The starting design is a helical minibinder that lays its first and third helices against a DUF4325 domain-containing protein from Bacillales.

Target: MLRIPVAEYLRAIVGAPYLATRPYGRQVRERVITVIQGTSNESIVNLDFEGVQFLDYSGSDELVVMLMNRIVNNELGLRYLVLSNLMEWHRENILVALERTKKHSLLEIRSEGLFLLGKVKPMLVNVLRAVYNQHVETARALADIAGHEINLASTKLSQLYQQRLIIRVESVLPEGGRQYMYRPVLPLTFHLE

Starting design: DDDDKEFIKIIEKIFKAAEKNSKNGSDASKEVVEGIEKLEKKYGDNDDYRDAIEELAKYLKKI

Predicted starting complex, target first:
């Protein structure tokens, strides 16, 4: 897992641990992208907000939302993003940024486990719980638990992977065919806000 | 750009006043309140900053 110490980048670029204004948020994002590109594919990126004192919507949009957009669109190879050490009021500003764009959801590490920031469809929340808390790894296993057809289960798992909320790995069957296996981004208990 | 630097400078002044108030037990809360009022007056109508200014005010009242 690649840890990005956001407050250190803010001090270097802004002169203070404040994630604020679009030009500063963009500059921090560009530095984070450079660091990500120096890591292997399939890495998990942890934006660590420890020591960030001020955070607003505009800086949050430029650093967090725009980075997630690059990841989801495969502009940085295959990456997964998690946030850590958010104060409650900073989380509220990130939630505003997510609501205004309505394109992405994020994973947050807390002491209790992993939390979803933003919204996904209710049916996808149940799939997240199945993967994270019930250790479902395949479309067949999900279909069996949820009483769904395998194709519907596969579509839901693929949708979560495309949002980078679960990991997808291709495996080779003993018969020589291929199937997708799914796993948590982190081995933590999943919670809804 | 100069607006961005001024915004950052006002925020820094507020946090320094809040830190002084906490460490010394002195009444620096007037400086904090005046700084937040300055932010609200100058930036409170800006959608990029309004919510963060409100949340900052709430956060600083707790400490």

Helix 1 covers the target's Tyr18, Thr21, Tyr24 and Phe54, while helix 3 runs from the target's Arg22 past Phe54 and Asp56 to Trp89. All structures and binding effects here are model predictions, and experiments might show otherwise. Each mutant is built on, and compared with, the best design so far, called the baseline.

F7I/F15A/E55K/Y59F changes two binder phenylalanines touching the target's Phe54, along with Glu55 and Tyr59, which lie against the target's Trp89. The predicted change in binding is a decrease. The mutant has no reliable placement, so the cause is unclear, though losing two rings beside that phenylalanine may contribute.

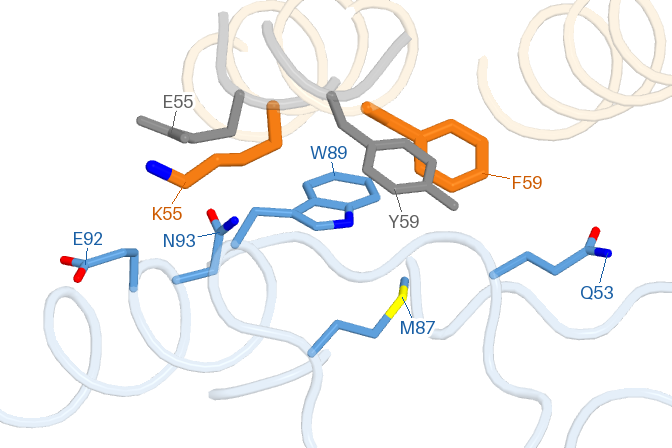
E55K and Y59F, overlaid on the earlier pose near the target's Met87 and Trp89, with old side chains gray, new ones orange and target residues blue. These views use one predicted model apiece and draw its polar contacts as dashes; the text follows the consensus of the predictions, so the two can differ.

K62R replaces a lysine near the end of helix 3 that has no lasting target contact. Following this mutation, the binder is predicted to bind more strongly, and it becomes the baseline. Arg62 rests against the target's Trp89 and forms a salt bridge with its Glu92, probably because a flat, charged guanidinium group suits both ring and carboxylate. The pose also shifts, taking binder Phe7 and Ile11 off the target's Phe54.

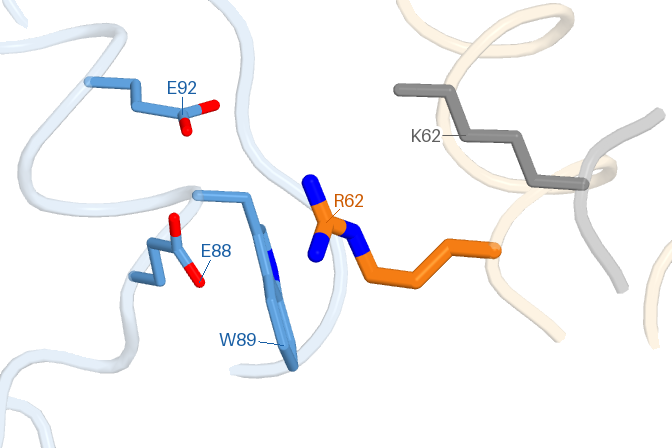
K62R near the target's Glu88, Trp89 and Glu92, with the old binder overlaid on the new pose.

E12A/F15Y/E55W/R62E alters Glu12 and Phe15, both on the target's Tyr18, Glu55, which hydrogen-bonds to the target's Asn93, and the new Arg62. This mutant is expected to bind more loosely. No dependable pose emerges. Reversing the charge that faces the target's Glu92 is a plausible cause, but is not tested alone.

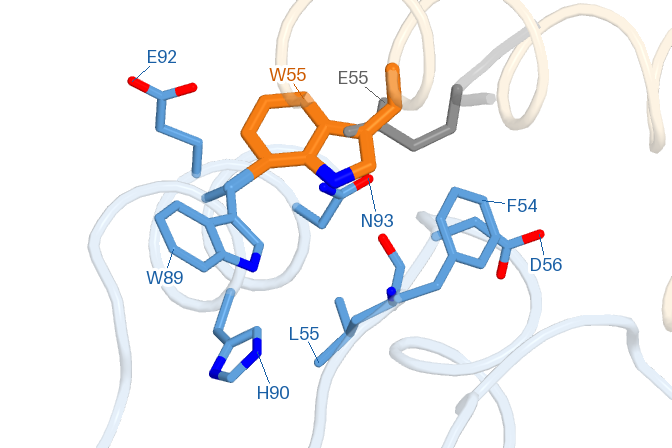
E55W among the target's Phe54, Asp56, Trp89 and Asn93.

K5L replaces a helix 1 lysine that only grazes the target's Tyr24. The prediction suggests poorer binding. Leucine makes no closer contact, and on helix 3 the hydrogen bonds to the target's Asp56 and Ser58 disappear, while a salt bridge to its Arg100 returns. The local contacts do not explain the result.

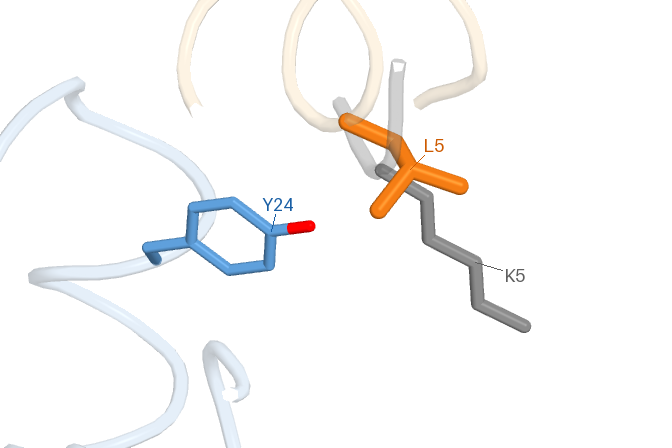
K5L beside the target's Tyr24.

Y59F removes the hydroxyl from a ring touching the target's Phe54 and Trp89. Modelled binding moves neither up nor down to any clear degree, so the baseline stays. Phenylalanine keeps both contacts, which suggests that the ring does the work.

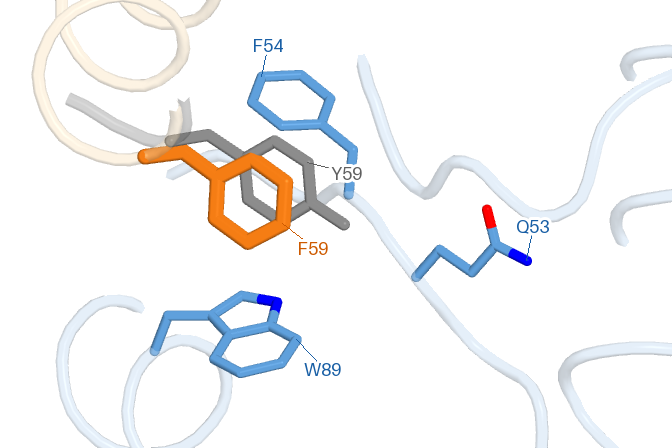
Y59F with the target's Gln53, Phe54 and Trp89.

E12K/A18V/A52T/E55Q changes Glu12, on the target's Tyr18, and Ala18, which has no stable contact. It also changes Ala52, whose backbone hydrogen-bonds to the target's Asp56, and Glu55, beside the target's Phe54, Asp56 and Asn93. By the model, the set probably boosts affinity, and all four mutations are carried forward.

Lys12 hydrogen-bonds to the backbone of the target's Gly15 and touches its Ala16 and Tyr18, while Val18 stays out of the interface. Thr52 and Gln55 both lie against the target's Phe54 and Asp56, with the threonine hydrogen-bonding to the aspartate. Binder Lys58 now reaches the target's Trp89, and Arg62 also pairs with the target's Glu88. Shedding negative charge may suit this acidic patch, but this mutant cannot apportion the credit.

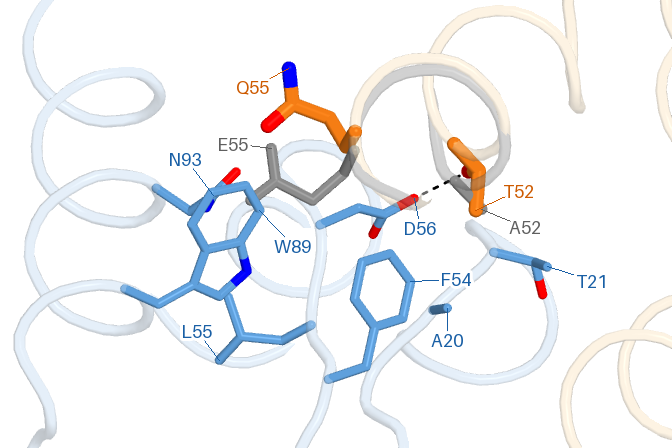
E55Q and A52T near the target's Phe54, Asp56 and Asn93.

F7M/D51S/L56M/Y59F changes Phe7, on the target's Thr21, Asp51, which brushes the target's Tyr57 and Ser58, and Leu56 and Tyr59, both on the target's Phe54. The computed effect is a decrease in binding. Met56 and Phe59 keep their partners, but Met7 hardly reaches the threonine and Ser51 remains marginal. Binder Arg62 also loses the target's Glu88. Since Y59F was neutral earlier, the other mutations are likelier causes.

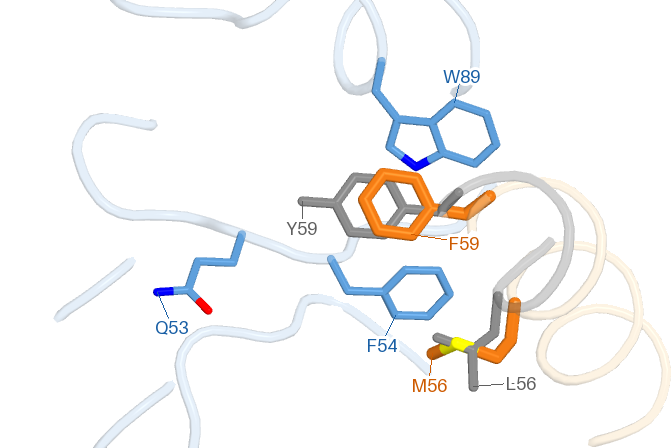
Y59F and L56M with the target's Phe54 and Trp89.

Q55E restores the acid where glutamine lies against the target's Phe54 and Asp56. The binder is then predicted to bind more weakly. Glu55 gains a backbone hydrogen bond with the target's Trp89 but sits close to the target's Glu92, and binder Lys58 and Arg62 both leave the tryptophan. A neutral amide probably fits better among the target's carboxylates, so E55Q likely contributed to the earlier gain.

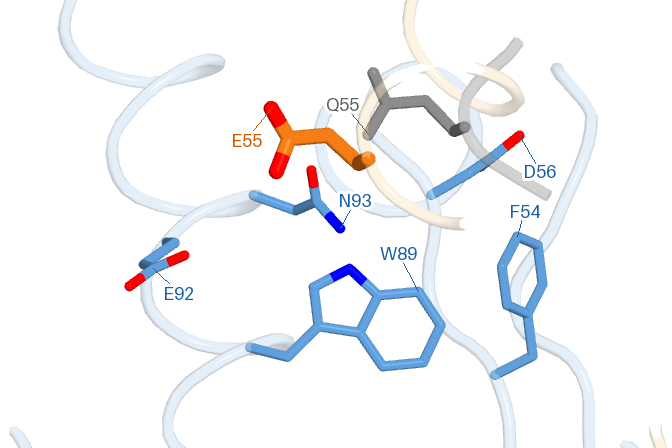
Q55E among the target's Asp56, Trp89, Glu92 and Asn93.

Y49L replaces a helix 3 tyrosine resting on the target's Thr21. The mutant is modelled as binding more tightly and becomes the baseline. Leucine keeps that contact, binder Asp4 also reaches the threonine, and binder Asp51 hydrogen-bonds to the target's Tyr57. A smaller hydrophobic side chain may let both helices settle closer.

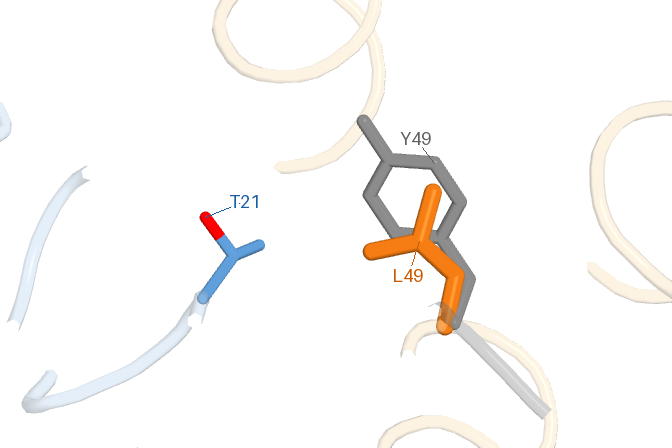
Y49L beside the target's Thr21.

F7L/L56N/K58L/Y59W changes Phe7, on the target's Thr21, and three helix 3 residues that between them cover the target's Phe54 and Trp89. The model suggests much poorer binding. It finds no convincing pose, so any explanation is tentative. Polar asparagine may be a poor partner for the phenylalanine, and tryptophan may crowd position 59.

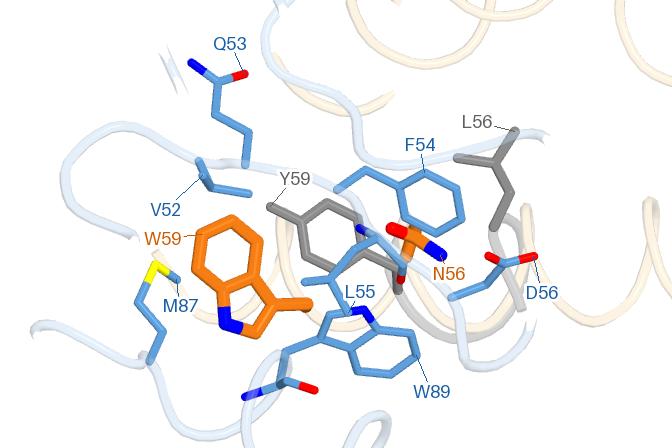
L56N and Y59W, overlaid on the earlier pose near the target's Phe54, Met87 and Trp89.

K23R/V33A/Q55E/Y59V combines two positions outside the interface with Gln55, on the target's Phe54, Asp56 and Tyr57, and Tyr59, on the target's Phe54 and Trp89. Predicted binding moves downward. Val59 still touches both rings and Glu55 hydrogen-bonds to the target's Asn93, but binder Lys58 leaves the tryptophan and binder Asp51 leaves the tyrosine. Q55E was already unfavorable alone, and the small valine may add to the cost.

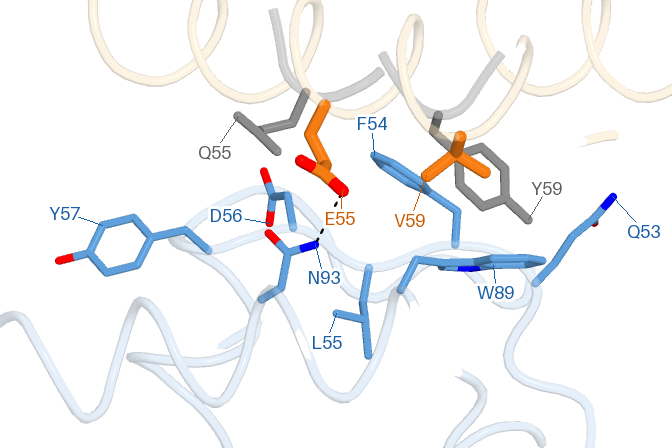
Q55E and Y59V with the target's Phe54, Asp56, Trp89 and Asn93.

D51N neutralizes an aspartate that touches and hydrogen-bonds to the target's Tyr57. By the model, this probably leaves affinity about the same, and it is not kept. Asparagine makes the same contacts, so the charge appears dispensable.

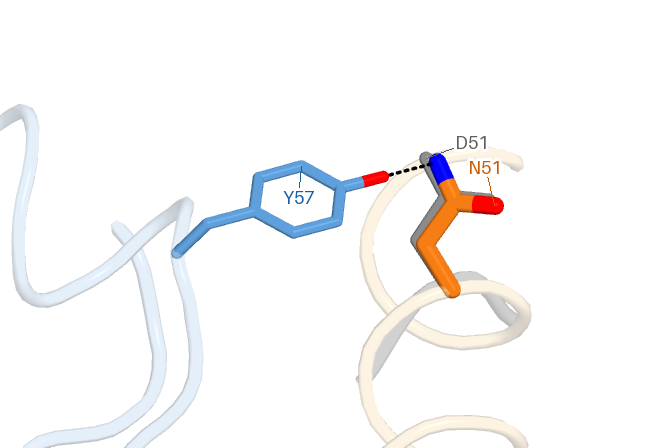
D51N beside the target's Tyr57.

D1E/D4L/K5D/F15L changes the free Asp1, Asp4 on the target's Thr21, Pro23 and Tyr24, Lys5 at the edge of that tyrosine, and Phe15 on the target's Tyr18 and Phe54. The predicted change is essentially none, and the baseline stands. Leu4 keeps its partners and Asp5 hydrogen-bonds to the target's Tyr24, but Leu15 loses the target's Phe54. Either these positions are tolerant or gains and losses cancel.

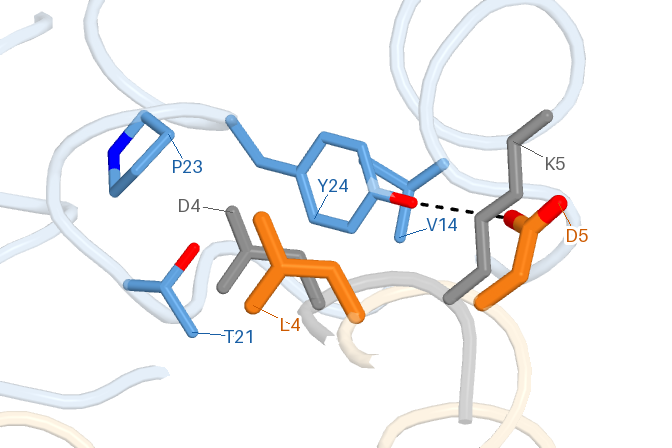
D4L and K5D near the target's Thr21, Pro23 and Tyr24.

Y59T puts a small polar residue in place of the ring against the target's Phe54 and Trp89. Binding is expected to be weaker. Threonine still touches both, but binder Gln55 leaves the phenylalanine and binder Asp51 trades the target's Tyr57 for its Arg100. Together with the phenylalanine and valine results, this suggests that position 59 needs a ring's broad surface.

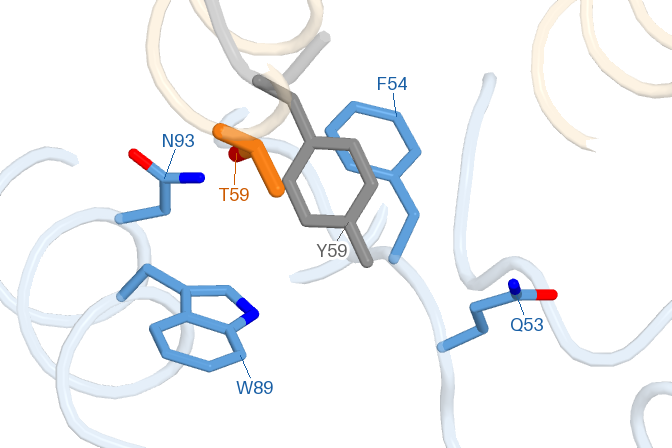
Y59T with the target's Phe54, Trp89 and Asn93.

E40Y changes a helix 2 glutamate with no persistent target contact. The mutant is predicted to bind much like the baseline and is set aside. Tyrosine makes no contact either, which likely explains why.

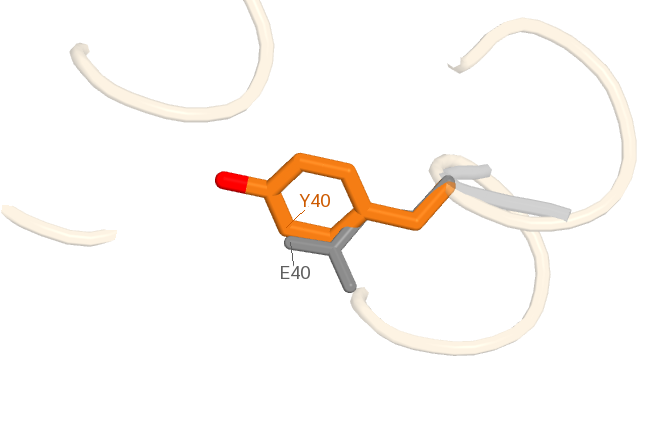
E40Y, with no target residue close enough to be drawn.

I11M/K42L/Y43F/Y59F changes Ile11, on the target's Tyr18, two helix 2 residues outside the interface, and Tyr59, on the target's Phe54 and Trp89. The model suggests better binding, and all four mutations join the baseline. Met11 reaches the target's Phe54 as well as Tyr18, Phe59 keeps both partners, and Leu42 and Phe43 stay clear of the target. Methionine's longer reach is an appealing explanation, but indirect effects from helix 2 cannot be excluded.

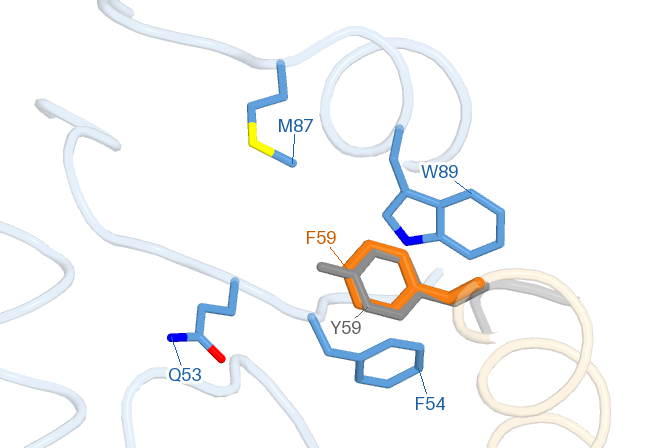
Y59F with the target's Phe54, Met87 and Trp89.

F7S/M11L/L49G/R62Y changes Phe7 and Leu49, both on the target's Thr21, Met11, on the target's Tyr18 and Phe54, and Arg62, on the target's Trp89 and Glu92. Computed binding moves sharply downward. Leu11 keeps both partners, but Ser7 only skims the threonine and Gly49 loses it. Tyr62 still touches the tryptophan but offers the glutamate a hydrogen bond instead of a salt bridge. Lost packing, lost charge pairing and a helix-destabilizing glycine could all contribute.

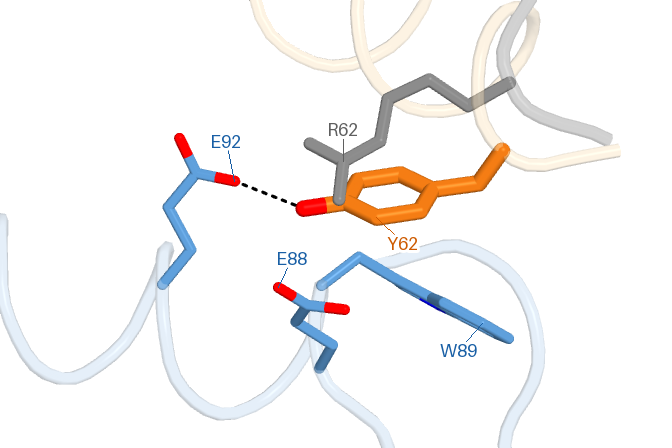
R62Y with the target's Glu88, Trp89 and Glu92.

The best design overall carries I11M/E12K/A18V/K42L/Y43F/Y49L/A52T/E55Q/Y59F/K62R. It is predicted to bind far better than the start, and its modelled interface is confident.

Final design: DDDDKEFIKIMKKIFKAVEKNSKNGSDASKEVVEGIEKLEKLFGDNDDLRDTIEQLAKFLKRI

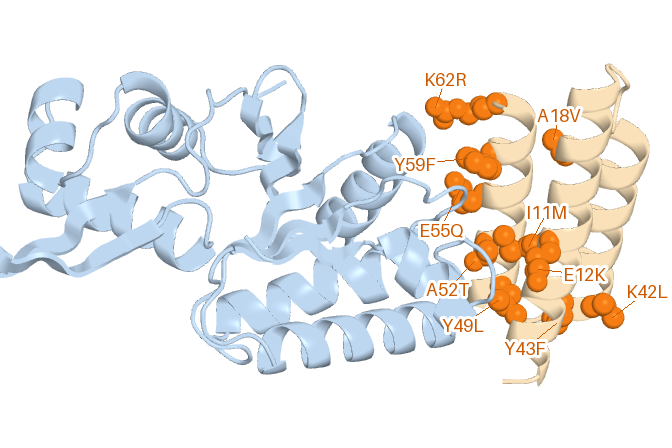
The final complex, with the target pale blue, the binder pale orange and side chains that differ from the start as orange spheres.

The predictions favor a binder that covers the target's Tyr18, Phe54 and Trp89 with hydrophobic side chains. Binder Met11 and Phe15 span the first two, Leu56 adds to the cover of Phe54, and phenylalanine or tyrosine at 59 bridges Phe54 and Trp89. Binder Phe7 and Leu49 meet the target's Thr21, with leucine preferred to tyrosine at 49, and Ile8 lies against the target's Val14 and Tyr24.

Around this core, the predictions favor arginine at binder position 62, facing the target's Trp89 and Glu92, and neutral glutamine at 55. Binder Thr52, Lys12 and Asp48 supply polar links to the target's Asp56, Gly15 backbone and Arg22, respectively, though none is tested alone. Position 40 and the charge at 51 appear to matter little. The changes to avoid are an acid at 55, a small side chain at 59 and leucine at 5. On evidence from combined mutations only, it also seems unwise to remove the positive charge at 62, make 56 polar, or strip the hydrophobic side chains from 7 and 49.